Shaping a minibinder against a Paenibacillus conserved domain protein

The starting design is an 89-residue helical minibinder that rests its first two helices, and the loop between them, against a conserved domain protein from an unclassified Paenibacillus. Every structure and outcome described here is computed, and none is measured.

Target sequence, possibly one domain of the protein: MRTEGSKAISASTEEANMVQSERPLMTLEETAEFLNLTEYQVKNIISSENALREQYGSEVGTLFPYIVVQHEIYVSKMGLISWLEDATRDRREY

Starting binder: SSRRESSEEGAEYKERLPRIIIRALRVFGRRLTLKYVQRIEAFVREAVERGFSIEEIERRALEVIERSGSPRELVRELERLLRELLRAS

On binder helix 1, I21 and L25 lie against target Y56, while I22, L25 and R26 meet target E59. In the binder loop, R30 sits beside target R92, R31 touches target D90, and T33 hydrogen bonds to the backbone of target E93. On binder helix 2, L34 and V37 cover target L52, K35 reaches target E93 and Y94, and E41 hydrogen bonds to target Y56.

All mutations are in the binder. Each candidate is made from, and compared with, the best design so far, called the parent sequence.

1. P18W+L25W places two tryptophans on helix 1, where P18 grazes target Y56 and L25 lies against target Y56 and E59. The candidate scores far below the parent sequence and is dropped. No reliable binding pose emerges. The large rings may crowd this face, but there are no contacts to confirm it.

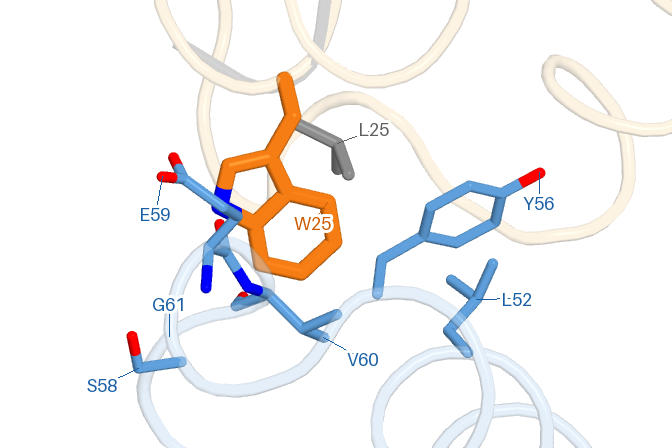
L25W overlaid on the parent pose near target L52, Y56 and E59, with the old side chain gray, the new one orange and target residues blue. These views use one predicted model apiece and draw its polar contacts as dashes; a bond that most other predictions lack is treated as absent in the text.

2. I22R+R30Y changes a helix 1 residue touching target E59 and a loop arginine close to the like charge of target R92. The modelled interaction gets much weaker. Although both changes look sensible by charge, the binder cannot be placed with confidence, and the cause remains open.

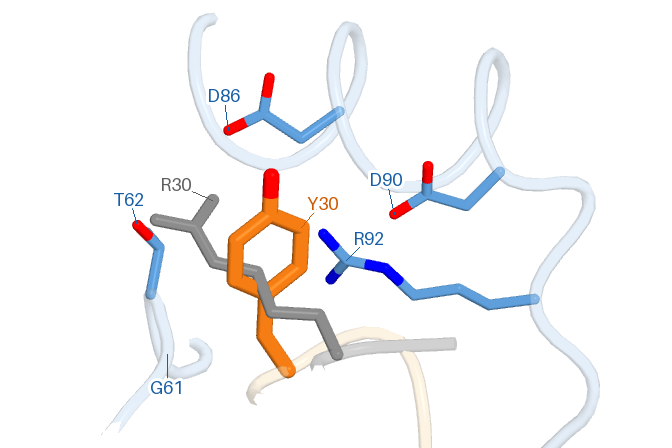
R30Y beside target D86, D90 and R92.

3. P18M+E41I alters two neighbours of target Y56: P18 brushes it from helix 1, and E41 hydrogen bonds to it from helix 2. The pair is expected to reduce affinity sharply. The pose is uncertain, but isoleucine cannot make that side-chain hydrogen bond, which may contribute.

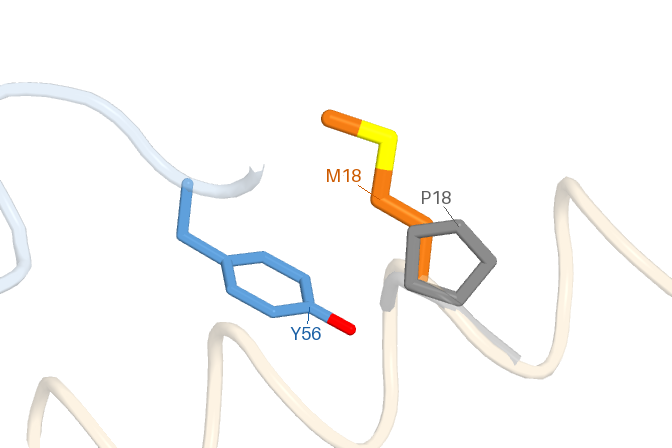
P18M overlaid on the parent pose beside target Y56.

4. L25Q+R31I+L32V replaces the helix 1 leucine on target Y56 and E59, the loop arginine on target D90, and a loop leucine just reaching target L52. It scores far below the parent sequence, with no dependable pose. A polar glutamine may suit the tyrosine ring poorly, and isoleucine offers the aspartate no complementary charge.

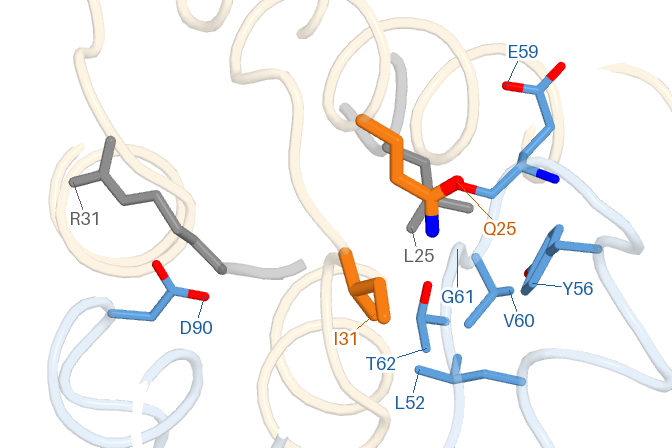
R31I and L25Q overlaid on the parent pose near target L52, Y56, E59 and D90.

5. R30K+R31D changes the loop arginines that touch target R92 and D90, respectively. The modelled interaction gets weaker, so the starting design remains the parent sequence. K30 forms a salt bridge with target D86 and a backbone hydrogen bond to target R92. D31 pairs with target R92 but also sits near target D90, and that repulsion may offset the gains.

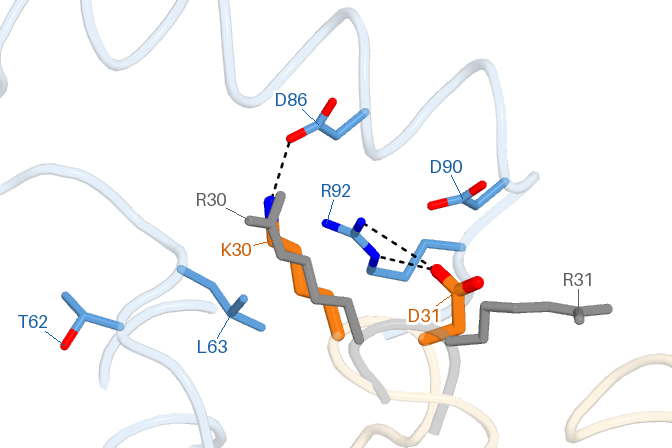
R30K and R31D with target D86, D90 and R92.

6. L34W+Y36F acts on helix 2, where L34 rests on target S48 and L52 and Y36 skims target E93. This candidate scores above the parent sequence, and both mutations are kept. W34 spreads over S48, A51, L52, Q55 and Y56 of the target helix, while F36 settles against target E93. Binder L25 gains contact with target L52 as binder V37 loses it. The broad indole probably covers this helical surface better than leucine, although its effect cannot be separated from that of F36.

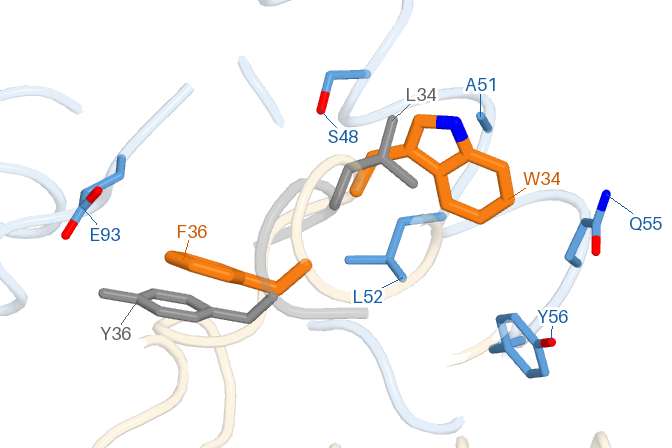
L34W and Y36F with target S48, A51, L52, Q55, Y56 and E93.

7. E5L+I21V+L85M shortens a helix 1 contact with target Y56 and changes two residues with no lasting target contact, in an early loop and helix 4. Together they are expected to enhance affinity, and all three are carried forward. V21 still meets target Y56, L5 and M85 stay off the interface, and binder L25 leaves target L52. These contacts do not explain the gain.

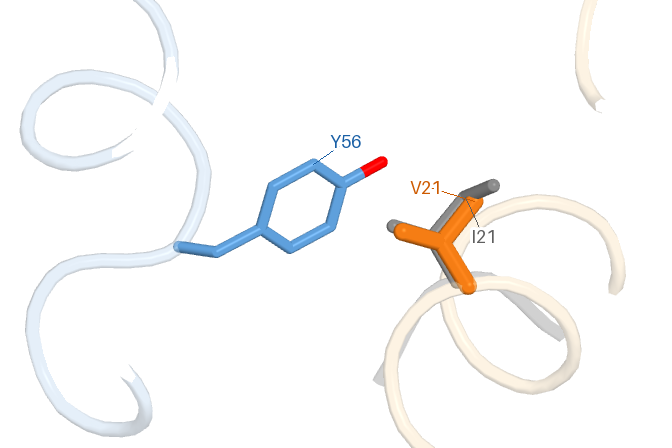
I21V beside target Y56.

8. K35I+E41R changes two charges on helix 2. K35 lies along target E93 and Y94, forming a salt bridge with the former, and E41 hydrogen bonds to target Y56. The modelled interaction becomes far weaker, and no trustworthy pose is found. Disrupting either polar link could be responsible.

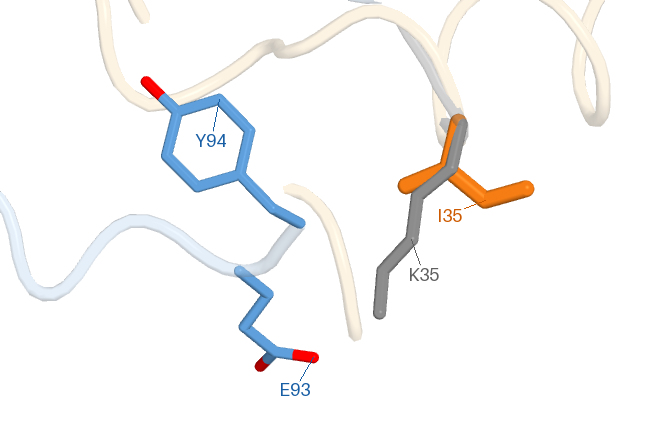
K35I overlaid on the parent pose near target E93 and Y94.

9. I22L+F36L+E41D alters the helix 1 contact with target E59 and the helix 2 contacts with target E93 and Y56. The result scores far below the parent sequence. L22 adds target Y56, but L36 hardly reaches target E93, D41 has no stable partner, and binder K35 comes off target Y94. Aspartate keeps the charge of glutamate yet is probably too short for its hydrogen bond.

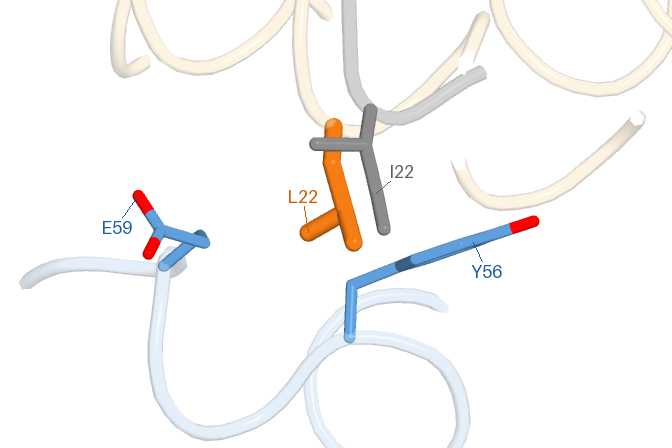
I22L with target Y56 and E59.

10. R31K+T33Q changes the loop, where R31 touches target D90 and T33 lies against target R92 and Y94 while hydrogen bonding to the backbone of target E93. A large reduction in affinity is expected. Both new residues keep the packing, but the hydrogen bond disappears. Threonine likely holds its hydroxyl at a distance that the longer glutamine cannot match.

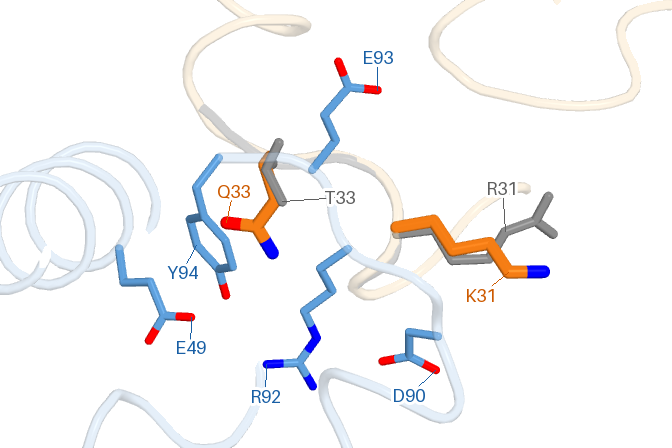
T33Q and R31K with target D90, R92, E93 and Y94.

11. R30W+R72L removes two arginines. In the current parent sequence, loop residue R30 forms a salt bridge with target E49, touches target V60 and R92, and bonds to the backbone of target T62. R72, on helix 4, pairs with target E93. The modelled interaction gets much weaker. W30 makes broad contact, including hydrogen bonds to the backbone of target V60 and G61, while L72 disengages and binder I22 and R26 lose their links to target E59. The extra packing apparently cannot replace the two arginines' salt bridges.

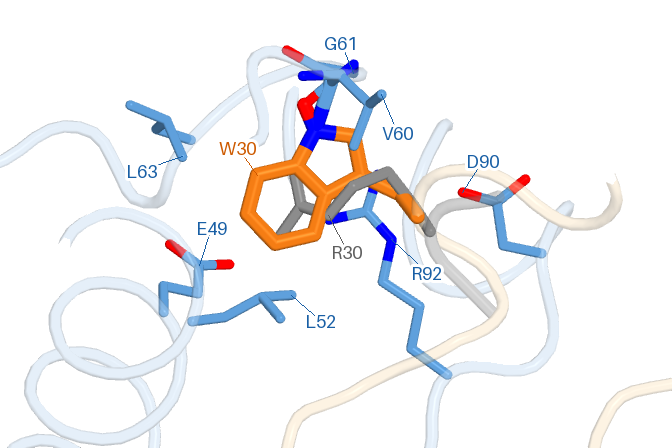
R30W among target E49, L52, V60, G61, L63 and R92.

12. F36K+E41P replaces the helix 2 ring on target E93 and the hydrogen-bond partner of target Y56. It scores far below the parent sequence and yields no convincing pose. Proline cannot make that bond and may also distort the helix.

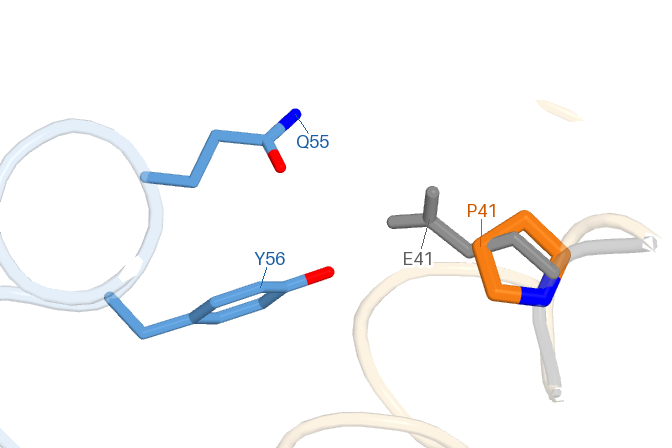
E41P overlaid on the parent pose near target Q55 and Y56.

13. V21A+F36M+E41P changes the same two helix 2 positions and trims the helix 1 valine on target Y56. Affinity is expected to fall steeply, and the binder's placement is again unresolved. The shared proline is a reasonable suspect, although both candidates also give up F36.

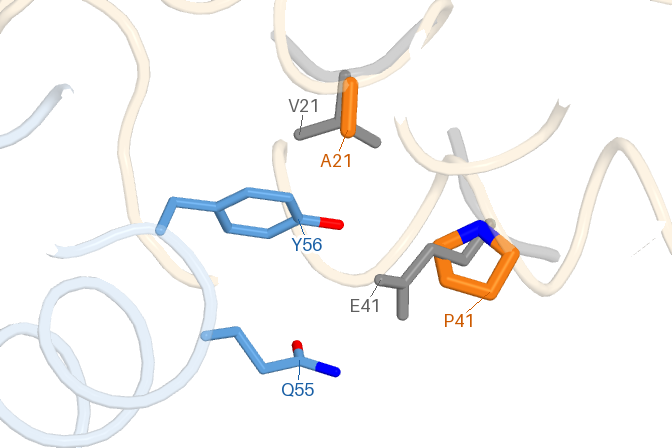
E41P and V21A overlaid on the parent pose near target Q55 and Y56.

14. R26F+R72V substitutes arginines that form salt bridges from helix 1 to target E59 and from helix 4 to target E93. The modelled interaction weakens greatly. F26 finds no consistent partner, V72 only grazes target E93, and binder I22 leaves target E59. As in candidate 11, losing the R72 bridge may matter, but neither candidate isolates it.

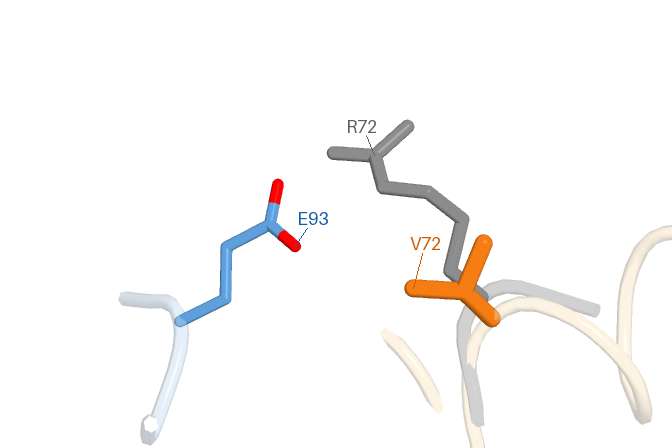
R72V beside target E93.

15. I22L+L25V exchanges aliphatic residues on helix 1, where both touch target E59 and L25 also touches target Y56. The candidate scores about level with the parent sequence and is not adopted. L22 moves to target Y56, V25 only brushes target S58, and binder R26 loses its bridge to target E59. That bridge therefore seems dispensable, and L22 may compensate for the packing lost at position 25.

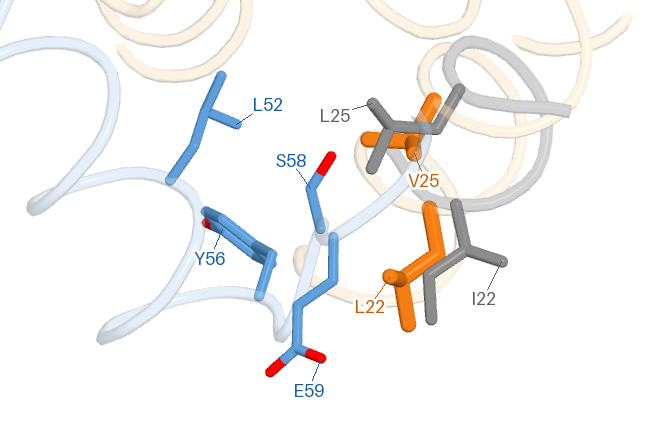
L25V and I22L with target L52, Y56, S58 and E59.

16. L17M+I22H also changes helix 1, where L17 has no lasting target contact and I22 touches target E59. The modelled interaction gets stronger, and this becomes the parent sequence. H22 lies against target Y56, M17 lightly touches it, and binder E41 now packs there too. Binder L25 regains target L52, binder R30 bonds to the backbone of target V60, and the bridge from binder R26 to target E59 is lost. Fuller enclosure of the tyrosine is a plausible reason, though neither mutation is tested alone.

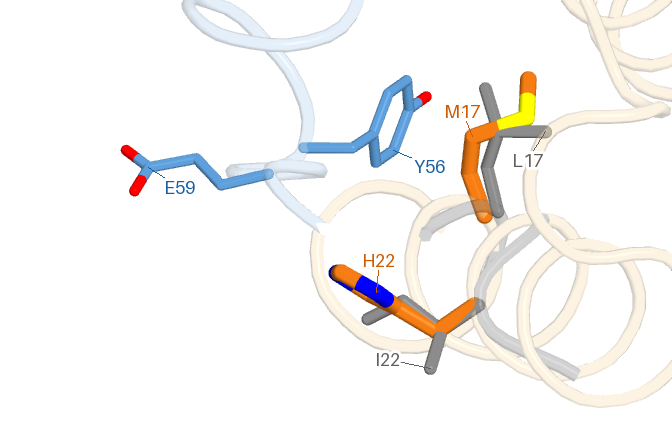
I22H and L17M with target Y56 and E59.

17. P18I+L25Y replaces the helix 1 proline at the edge of target Y56 and the leucine on target L52 and Y56. It scores far below the parent sequence, without a reliable pose. As in candidate 1, an aromatic ring may be too bulky at position 25, though both candidates also remove P18.

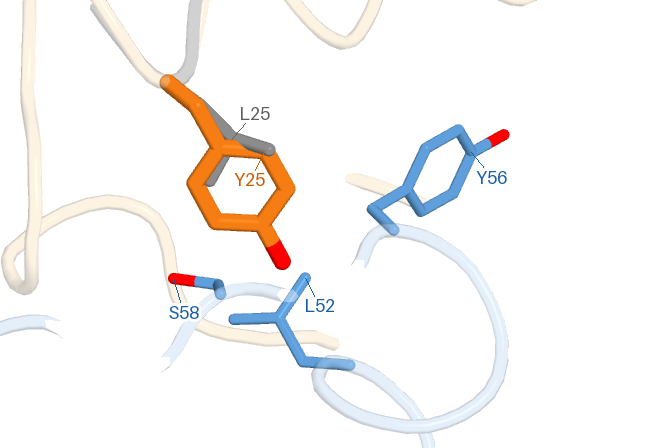
L25Y overlaid on the parent pose near target L52, Y56 and S58.

The best design overall is candidate 16, which carries E5L+L17M+I21V+I22H+L34W+Y36F+L85M. It scores far above the starting design, and its interface is predicted with confidence.

Final binder: SSRRLSSEEGAEYKERMPRIVHRALRVFGRRLTWKFVQRIEAFVREAVERGFSIEEIERRALEVIERSGSPRELVRELERLLREMLRAS

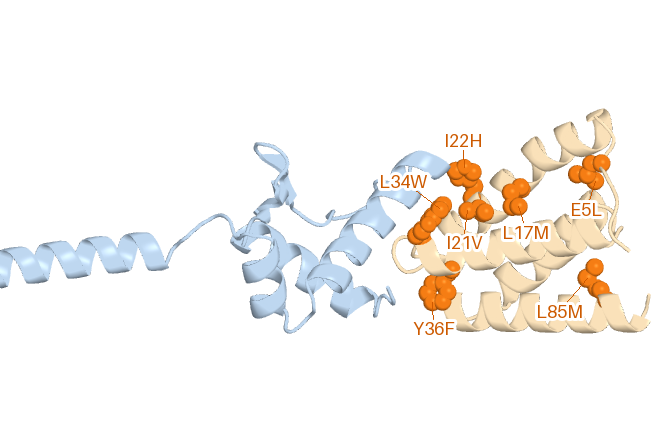
The whole final complex, with the target pale blue, the binder pale orange and side chains that differ from the start as orange spheres.

The predictions favor a binder that surrounds target L52 and Y56. On the binder, that means a broad aromatic at 34, modest aliphatic side chains at 21 and 25, histidine at 22, and a glutamate at 41 long enough to hydrogen bond to the tyrosine. Along target D90 to Y94, they favor binder R31, threonine at 33 for its bond to the target backbone, phenylalanine at 36, and positive charges at 35 and 72 to pair with target E93. Binder R30 adds links to target E49 and the backbone of target V60 and T62, whereas a salt bridge to target E59 appears optional.

The predictions disfavor large rings at binder position 25, an acid at 31, proline or a shortened side chain at 41, and hydrophobic replacements for the charges at 30, 35 and 72. Because every candidate combines mutations, these preferences for individual positions remain inferences.